The target is cytidine deaminase, and the binder is an antibody Fv made of a heavy and a light chain. All structures and binding effects described here are computed from models, and none has been tested in the laboratory.

Target: MDKRELMIVAEKAKEMAYAPYSNFKVGAALLAKDGVVFTGCNVENASYGATCCAERVAIFKAVSDGYKDFEAIAISGGKKFTYPCGICRQVLVEFNPDMRVIIGESNGELKEYKASELLPEFFGPKELK

Starting antibody, heavy then light chain: VH: QVQLVQSGAEVKKPGSSVKVSCKASGGSFKLRPISWVRQAPGQGLEWMGGIIGLTDKPNYAQKFQGRVTITADESSAYMELSSLRSEDTAVYYCATMENIPERPGLAYWGQGTLVTVSS VL: DIQMTQSPSTLSASVGDRVTITCRASQNIIHHLAWYQQKPGKAPNLLIYKASLLDTGVPSRFSGSGSGTEFTLTISSLQPDDLATYYCQQLRIPYTFGQGTKVEVK

Predicted structure:
Amino acid sequence: MDKRELMIVAEKAKEMAYAPYSNFKVGAALLAKDGVVFTGCNVENASYGATCCAERVAIFKAVSDGYKDFEAIAISGGKKFTYPCGICRQVLVEFNPDMRVIIGESNGELKEYKASELLPEFFGPKELK
Amino acid sequence: QVQLVQSGAEVKKPGSSVKVSCKASGGSFKLRPISWVRQAPGQGLEWMGGIIGLTDKPNYAQKFQGRVTITADESSAYMELSSLRSEDTAVYYCATMENIPERPGLAYWGQGTLVTVSS
Amino acid sequence: DIQMTQSPSTLSASVGDRVTITCRASQNIIHHLAWYQQKPGKAPNLLIYKASLLDTGVPSRFSGSGSGTEFTLTISSLQPDDLATYYCQQLRIPYTFGQGTKVEVK
Repeated sequence: MDKRELMIVAEKAKEMAYAPYSNFKVGAALLAKDGVVFTGCNVENASYGATCCAERVAIFKAVSDGYKDFEAIAISGGKKFTYPCGICRQVLVEFNPDMRVIIGESNGELKEYKASELLPEFFGPKELK
Repeated sequence: QVQLVQSGAEVKKPGSSVKVSCKASGGSFKLRPISWVRQAPGQGLEWMGGIIGLTDKPNYAQKFQGRVTITADESSAYMELSSLRSEDTAVYYCATMENIPERPGLAYWGQGTLVTVSS
Repeated sequence: DIQMTQSPSTLSASVGDRVTITCRASQNIIHHLAWYQQKPGKAPNLLIYKASLLDTGVPSRFSGSGSGTEFTLTISSLQPDDLATYYCQQLRIPYTFGQGTKVEVK
């Protein structure tokens, strides 16, 4: 179960989440093409629009460290499958429309999508040339 | 805490192939990138290629493209070098990094496998 | 592939000397550089990752600096245990090693 191992990293990452308002902790694990893994967890804000999702925390850490080529991301939330929000879907497709997006449920079940499947007809870098 | 154990030394004839194995203990290869590095006698280090088990997509140095095949399974990585010549005589290492948390750099090395190519 | 050029190829120094080894990349690699020490008959040991961060257990006399295309490994006071060959490696896949620098006792 290749994707299970990445999900375990995401599950651990959610333990650090700052989620005092929702009490809903999310973790993410981002795999770069050379095998480096970046983790993220959600960071809530009292002004909810300023909240940063786990997926974005992981990607922003990676980009800030000079990594831009991503193969897969695992997202671990609560008892239900936790899908990326619309903003996070747009951020995922920015870097790789073919990125493997692995979504887990607390019962151990996993689903996998391409990033572009989660955001059909996405706005991408080609649109700004 | 990863220990890498490689297969034993080999003597090969020119034109043949060699397959070196690298087995991990104390962990899984699935998320760890495995690199193959060789060193000819008295020479420097050469990175040959690497693989991550999760993606099953190897990356190769240009020099070895077309002659090297790198694969992996749950606990082992394999490097096969074809069309051997005498200048392929070298010690072949597998190596990996701590990638969680991210510490890029080959921190863990196998013991090396001497491959001798002679007629 | 990114080429890494190390200098000098061989360096003679006395115990207690400050030793400096330079590595140049053919293109910008930001801080994606590691340094290794190798003694004869042994696998390399990682000294420094991300250009300047010491790996666990590496003595503080080792330091790394640089970014972009120019990088330096410094040994502030050479010890007998530091007599070895040193390699830089860039870590923007596909990875590439420098040619190596052999440090010898004068």

Residues are numbered sequentially along each chain shown, not by an antibody scheme.

The site poses a mixed chemical problem. A strand offers Gly35, Val36, Val37 and Phe38, which are largely greasy and also present backbone groups that need hydrogen-bonding partners. Beside it, a helix contributes Glu5, Leu6 and Val9. Around these lie acidic residues: Asp2, Asp34, Asp65 and Glu71. A binder therefore has to cover hydrophobic surface while answering negative charge at the edges.

In the starting model, the heavy chain covers most of the strand and helix, with Lys30 and Lys57 forming salt bridges to target Asp2 and Glu71. The light chain gathers around target Asp65, using His31, His32 and Lys50.

## Variant 1: heavy 33, 53 and 99

This variant combines heavy Pro33→Leu + heavy Gly53→Val + heavy Asn99→Ser. It is predicted to bind more weakly than the starting design, which remains the current lead.

Pro33, in CDR-H1, packs against target Gly35; Leu33 only grazes Gly35 and Asp34. In CDR-H2, Gly53 has no steady contact, and Val53 adds just a faint touch on Asp2. The clearest loss is in CDR-H3. Asn99 pairs backbone to backbone with target Val37, and its side chain hydrogen-bonds to the backbone of Gly35. Ser99 keeps neither. A new hydrogen bond from light His32 to target Tyr67 does not make up the difference. Losing the link to the strand probably contributes, but the three changes cannot be separated.

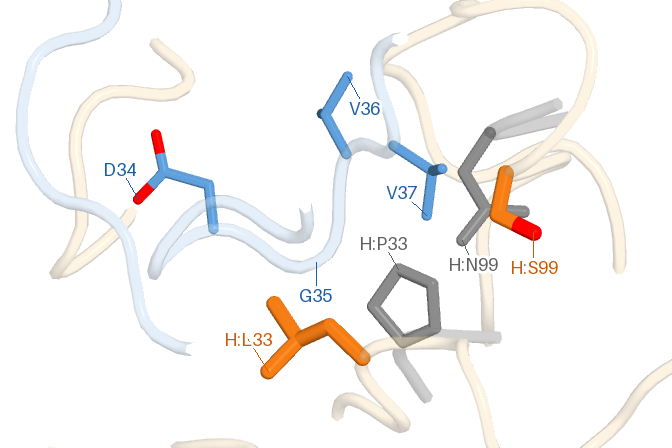
Heavy Pro33→Leu and Asn99→Ser, with target Asp34, Gly35, Val36 and Val37; the old side chains are gray, the new ones orange and the target's residues blue. Only one of the repeated predictions is pictured each time, with dashes for its possible hydrogen bonds; the discussion ignores those that don't recur across predictions.

## Variant 2: heavy 31 and light 95

Here the changes are heavy Leu31→Met + light Tyr95→Thr. Predicted affinity falls, so the starting design stays in place as the current lead.

Leu31 sits in CDR-H1 and packs on target Glu5 and Leu6. Met31 is also hydrophobic and touches the same two residues. In CDR-L3, Tyr95 makes only slight contact with target Asp34, and Thr95 makes none that lasts. These small differences do not explain the result, and the pair does not show which change matters more.

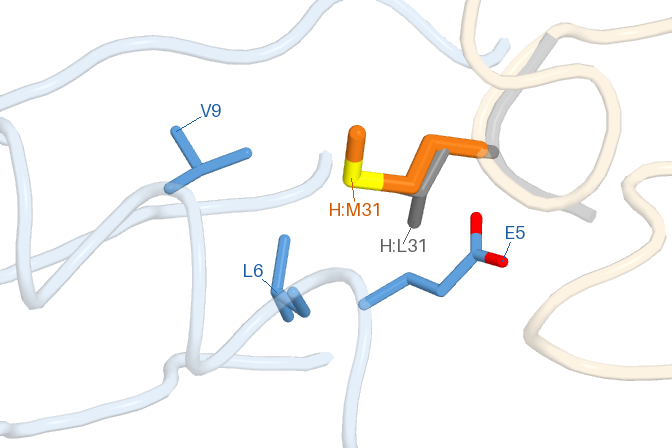
Heavy Leu31→Met, with target Glu5, Leu6 and Val9.

## Variant 3: heavy 28, 33 and 55

The next variant carries heavy Ser28→Asn + heavy Pro33→Ile + heavy Thr55→Ser. It is predicted to bind more tightly than the starting design. All three changes are carried forward, and this becomes the current lead.

In CDR-H1, Asn28 preserves the hydrogen bond that Ser28 makes to target Glu5, and Ile33 still packs on Gly35, as Pro33 does. Ser55, in CDR-H2, is smaller than Thr55 and reduces a packing contact with Glu71 to a light touch on Glu71 and Met1. Nearby, the unchanged Leu54 gains a backbone-to-backbone hydrogen bond with target Asp2 and packs on Glu5. This firmer hold by Leu54 may account for part of the gain, though no single change can be credited with it.

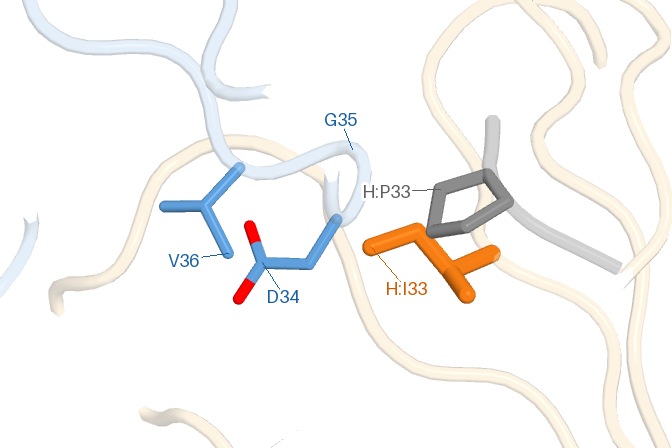
Heavy Pro33→Ile, with target Asp34, Gly35 and Val36.

## Variant 4: heavy 31 and 101

This one pairs heavy Leu31→Val + heavy Pro101→Met. Predicted affinity falls sharply, and the current lead is unchanged.

In the current lead, Leu31 lightly touches target Val9, while Pro101, in CDR-H3, packs on Val36 and Phe38. With both replaced, the model no longer settles on a trustworthy arrangement, so there are no new contacts to compare. Valine is shorter than leucine and may reach the helix less well, but the drop could equally come from Met101.

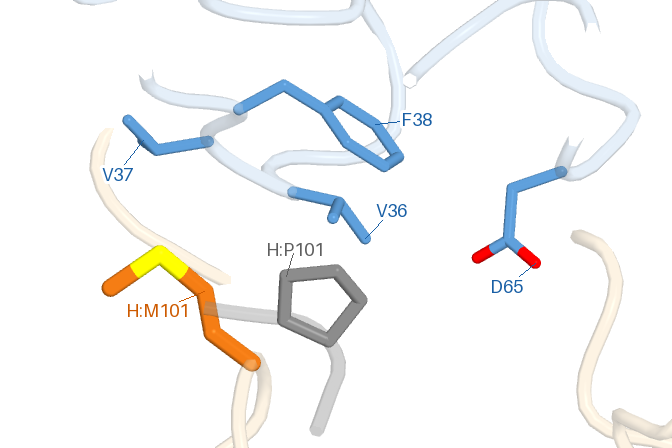
Heavy Pro101→Met, with target Val36, Val37, Phe38 and Asp65.

## Variant 5: heavy 30 and light 32

Heavy Lys30→Arg + light His32→Met come together next. The variant is predicted to bind much more weakly, and neither change is kept.

Lys30, in CDR-H1, forms a salt bridge with target Asp2 and packs on Glu5. Arg30 would keep the positive charge. The change in CDR-L1 is more drastic: the His32 side chain hydrogen-bonds to the backbone of target Asp65 and packs on Tyr67, whereas methionine is a poor hydrogen-bonding partner. That loss is a plausible contributor, but the predicted complex is too uncertain to show what either new side chain does.

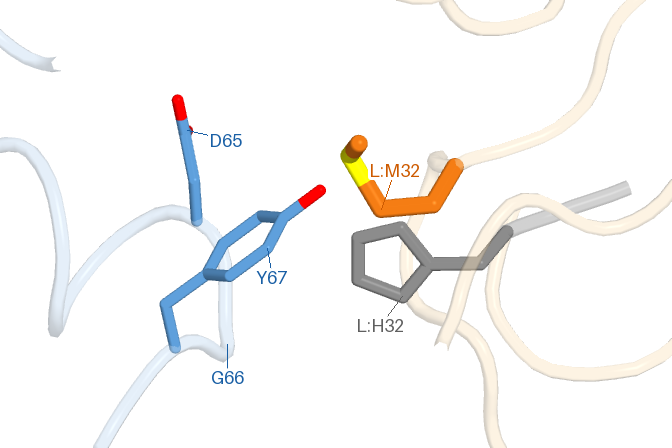
Light His32→Met, with target Asp65, Gly66 and Tyr67.

## Variant 6: heavy 54 and 100

The changes are heavy Leu54→Arg + heavy Ile100→Leu. Predicted affinity drops by a large margin, leaving the current lead as it was.

Leu54, in CDR-H2, packs on target Glu5 and Leu31 and shares a backbone hydrogen bond with Asp2. Arg54 holds none of these contacts, despite the acids nearby. In CDR-H3, Ile100 and its replacement both make only faint contact with the strand. Elsewhere Asn28 loses its hydrogen bond to Glu5, while heavy Ile52 reaches Met1 and light Tyr95 hydrogen-bonds to Asp34. A long charged side chain is probably a poor substitute for leucine in this partly greasy spot, though Ile100→Leu changes alongside it.

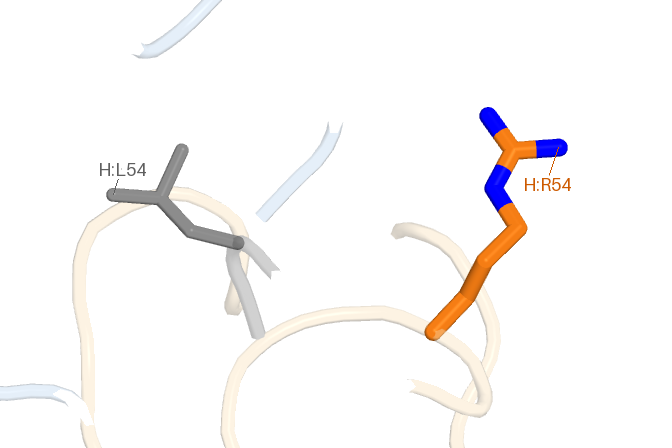
Heavy Leu54→Arg, with the old binder laid onto the new pose; no target residue is close enough to be drawn.

## Variant 7: heavy 99 and 101

Heavy Asn99→Met + heavy Pro101→Leu are both in CDR-H3. Predicted affinity is essentially level with the current lead, which is retained.

Asn99 pairs with target Val37 through the backbone and packs on it. Met99 does the same and also reaches Gly35. Leu101, by contrast, loses the packing that Pro101 has on Val36 and Phe38. Ile100 packs more firmly on Val37, while light Arg92 gives up its hydrogen bond to the backbone of Gly66. Extra hydrophobic contact around positions 99 and 100 may offset what is lost elsewhere.

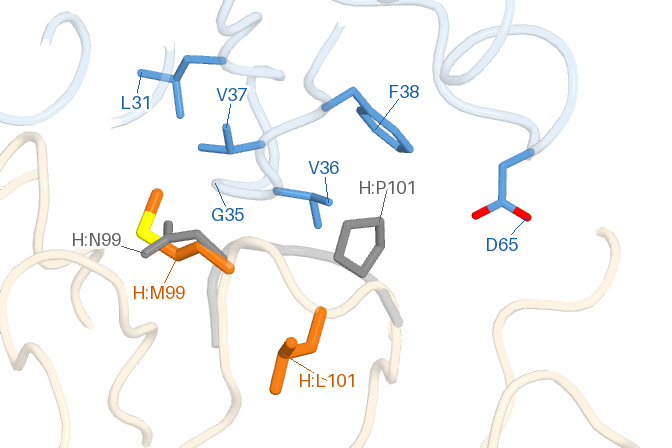
Heavy Asn99→Met and Pro101→Leu, with target Leu31, Gly35, Val36, Val37, Phe38 and Asp65.

## Variant 8: light 30, 31 and 92

Three light-chain changes arrive together: light Ile30→Gly + light His31→Tyr + light Arg92→Leu. The variant is predicted to bind far more weakly, and the current lead stands.

In CDR-L1, Ile30 brushes target Gly66 and His31 hydrogen-bonds to Asp65. In CDR-L3, the Arg92 side chain hydrogen-bonds to the backbone of Gly66. All three act on the same small region of the target, but the new pose is unreliable, so the contacts cannot say which replacement does the damage.

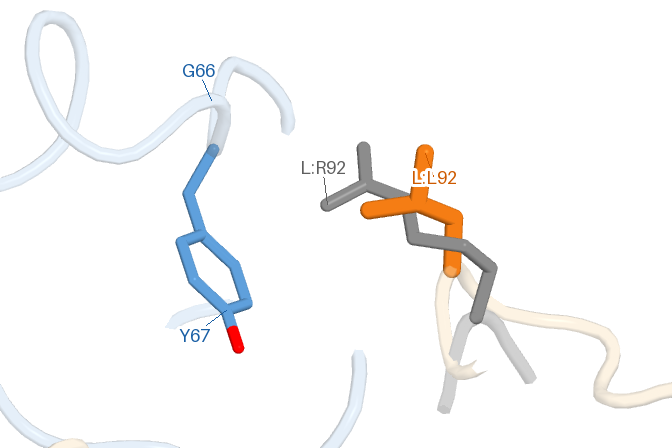
Light Arg92→Leu, with target Gly66 and Tyr67.

## Variant 9: heavy 99 and 100, light 93

This variant joins heavy Asn99→Thr + heavy Ile100→Thr + light Ile93→Leu. Predicted affinity rises, and all three changes pass into the new current lead.

Thr99 retains both the backbone pairing and the packing that Asn99 has with target Val37. Thr100 still touches the strand only lightly, at Val36 and Val37. In CDR-L3, Leu93 packs on Asp34 just as Ile93 does. The one added contact is light His31 packing on Asp65, alongside its existing hydrogen bond. So little changes at the interface that the contacts do not really explain the improvement.

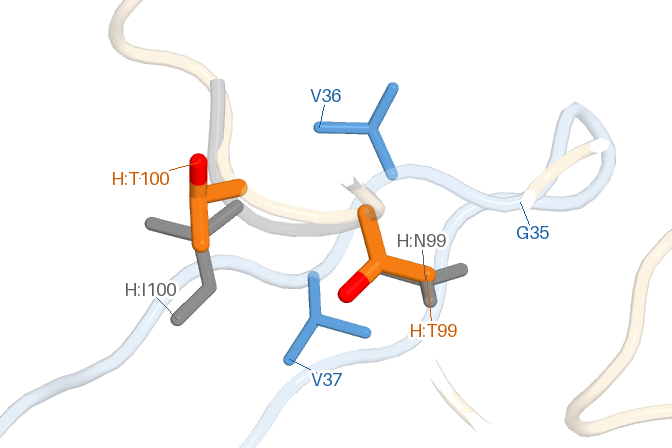
Heavy Asn99→Thr and Ile100→Thr, with target Gly35, Val36 and Val37.

## Variant 10: heavy 54, light 92 and 95

Now the set is heavy Leu54→Ile + light Arg92→Thr + light Tyr95→Trp. No meaningful shift in affinity is predicted, and the current lead keeps its place.

Ile54 preserves the backbone hydrogen bond to target Asp2 and the packing on Glu5 and Leu31, adding Leu6. Thr92 loses the hydrogen bond to the backbone of Gly66, and Trp95 has no steady contact, where Tyr95 had only a weak one. Heavy Leu31 packs more on Glu5 and Val9, and light His32 on Gly66. Isoleucine resembles leucine in size and greasiness, which probably explains why position 54 accepts it.

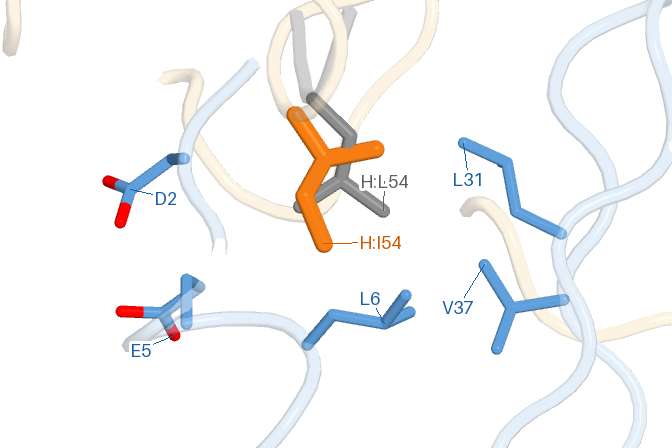
Heavy Leu54→Ile, with target Asp2, Glu5, Leu6, Leu31 and Val37.

## Variant 11: heavy 100, light 30 and 92

Heavy Thr100→Trp + light Ile30→Leu + light Arg92→Gln make up this variant. It is predicted to bind much more weakly, so none of them is adopted.

Trp100 gains plenty of contact, packing on target Val9, Lys12, Val37 and Thr39, and Leu30 packs on Gly66. But Gln92 loses the hydrogen bond to the backbone of Gly66, heavy Lys57 loses its salt bridge with Glu71, and Thr99 shifts its packing from Val37 to Gly35. Heavy Glu102 now packs on Phe38. The bulk of tryptophan may disturb better contacts around it, although the light-chain changes could share the blame.

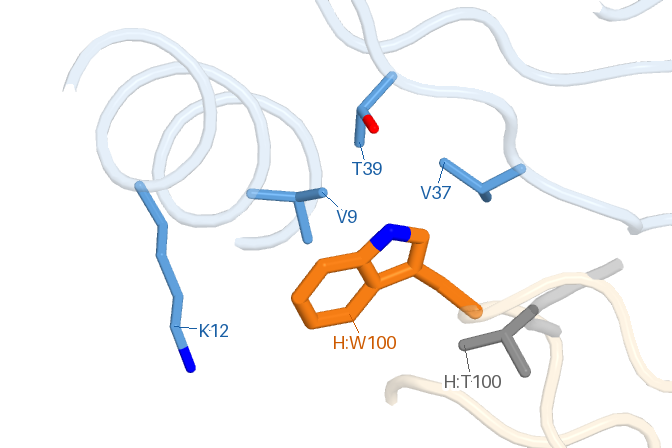
Heavy Thr100→Trp, with target Val9, Lys12, Val37 and Thr39.

## Variant 12: heavy 34 and 104

Heavy Ile34→Phe + heavy Pro104→Leu are introduced together. The variant is predicted to bind more tightly, and with both changes it becomes the current lead.

Position 34, in CDR-H1, has no steady target contact before or after. Position 104, in CDR-H3, does change: Pro104 touches nothing consistently, while Leu104 packs on target Val36 and Tyr67. Leu31 also packs on Val9, and Lys57 loses some packing on Glu71 but keeps its salt bridge. The new hydrophobic contact from Leu104 is the likeliest source of the gain, though an indirect effect of Phe34 cannot be excluded.

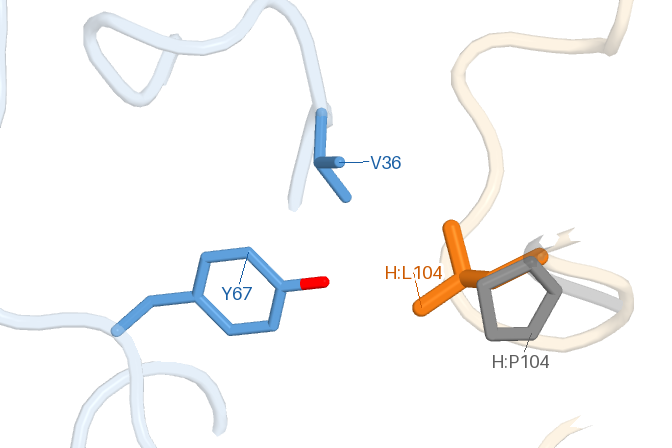
Heavy Pro104→Leu, with target Val36 and Tyr67.

## Variant 13: heavy 104, light 30 and 93

The changes are heavy Leu104→Gly + light Ile30→Arg + light Leu93→Pro. Predicted affinity falls steeply, and the current lead carries on unaltered.

Leu104 packs on target Val36 and Tyr67, Ile30 lightly touches Gly66, and Leu93 packs on Asp34. The model gives no dependable picture of their replacements. Glycine has no side chain with which to cover Val36 and Tyr67, which may be part of the problem, but the other two changes remain entangled with it.

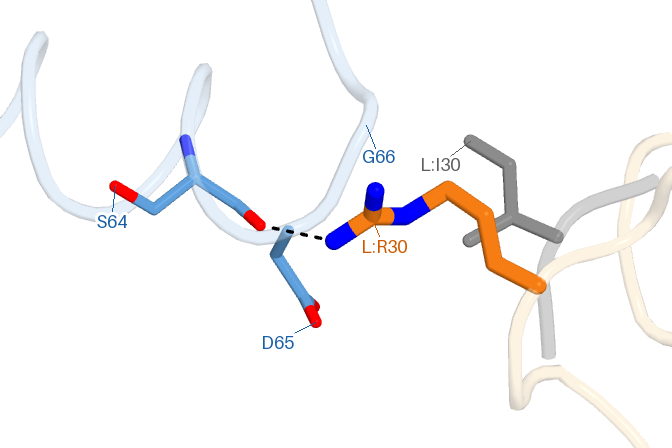
Light Ile30→Arg, with target Ser64, Asp65 and Gly66.

## Variant 14: heavy 99 and light 92

Heavy Thr99→Ile + light Arg92→Tyr are tested as a pair. Predicted affinity stays about where it was, and the current lead is not replaced.

Ile99 keeps the backbone pairing and packing with target Val37. Tyr92 exchanges the hydrogen bond to the backbone of Gly66 for one to the backbone of Asp65, and packs on Gly66 and Tyr67. Heavy Ile33 gains packing on Val36, and light His32 engages the Asp65 side chain. Against that, Leu31 loses Val9, Leu54 loses Leu31 of the target, and light His31 no longer packs on Asp65. Gains and losses seem roughly to cancel.

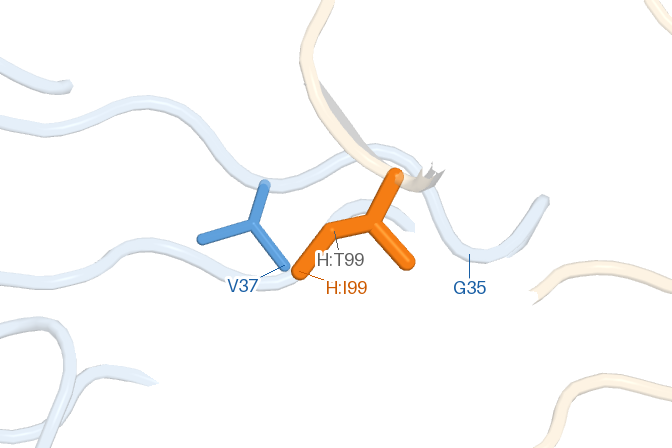
Heavy Thr99→Ile, with target Gly35 and Val37.

## The final design

The best design overall is the lead set by heavy Ile34→Phe + heavy Pro104→Leu, which also carries the six changes kept earlier. It is predicted to bind far more tightly than the starting antibody, with a confidently modeled interface.

Final antibody, heavy then light chain: VH: QVQLVQSGAEVKKPGSSVKVSCKASGGNFKLRIFSWVRQAPGQGLEWMGGIIGLSDKPNYAQKFQGRVTITADESSAYMELSSLRSEDTAVYYCATMETTPERLGLAYWGQGTLVTVSS VL: DIQMTQSPSTLSASVGDRVTITCRASQNIIHHLAWYQQKPGKAPNLLIYKASLLDTGVPSRFSGSGSGTEFTLTISSLQPDDLATYYCQQLRLPYTFGQGTKVEVK

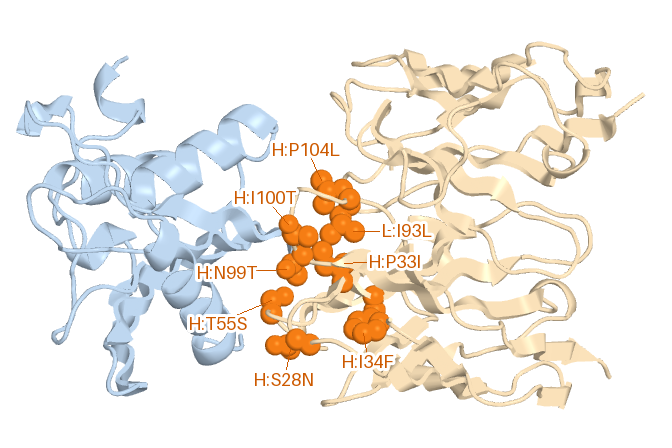
The whole final complex, with the target pale blue, the binder pale orange and the side chains that differ from the start shown as orange spheres.

## What this target wants from a binder

The predictions favor a hydrophobic heavy-chain center. Leu104 covers target Val36 and Tyr67, and Ile33 packs on Gly35. Position 54 does well with leucine or isoleucine, while arginine there appears in a much weaker variant. Leu31 looks worth keeping, since methionine and valine both coincide with losses, though never alone. Pro101 is the safer choice: leucine is tolerated beside Met99, but methionine appears in a sharp drop.

Position 99 should keep its backbone pairing with target Val37. Threonine, methionine and isoleucine all do so; serine does not, in a variant predicted to be weaker. At position 100 a small threonine suits the lead, and tryptophan's extra contacts bring no predicted benefit.

The acidic edges call for positive or hydrogen-bonding side chains. Heavy Lys30 and Lys57 and light Lys50 form salt bridges with target Asp2, Glu71 and Asp65, while heavy Asn28 hydrogen-bonds to Glu5. Of the lysines, only Lys30 was varied, and its arginine came with the loss of light His32, so that verdict stays open. Light His31 and His32 both serve Asp65, and replacing either coincides with a large predicted loss.

The rest of the light chain is less clear-cut. Arg92 can become threonine or tyrosine without a predicted penalty in the combinations tried, so its hydrogen bond seems dispensable. Leu93 is favored over proline, and Ile30 is best left alone, since glycine, leucine and arginine there all appear in much weaker variants, each with other changes. Above all, the predictions advise against trading well-placed contacts for sheer bulk, or greasy contacts for charge or empty space.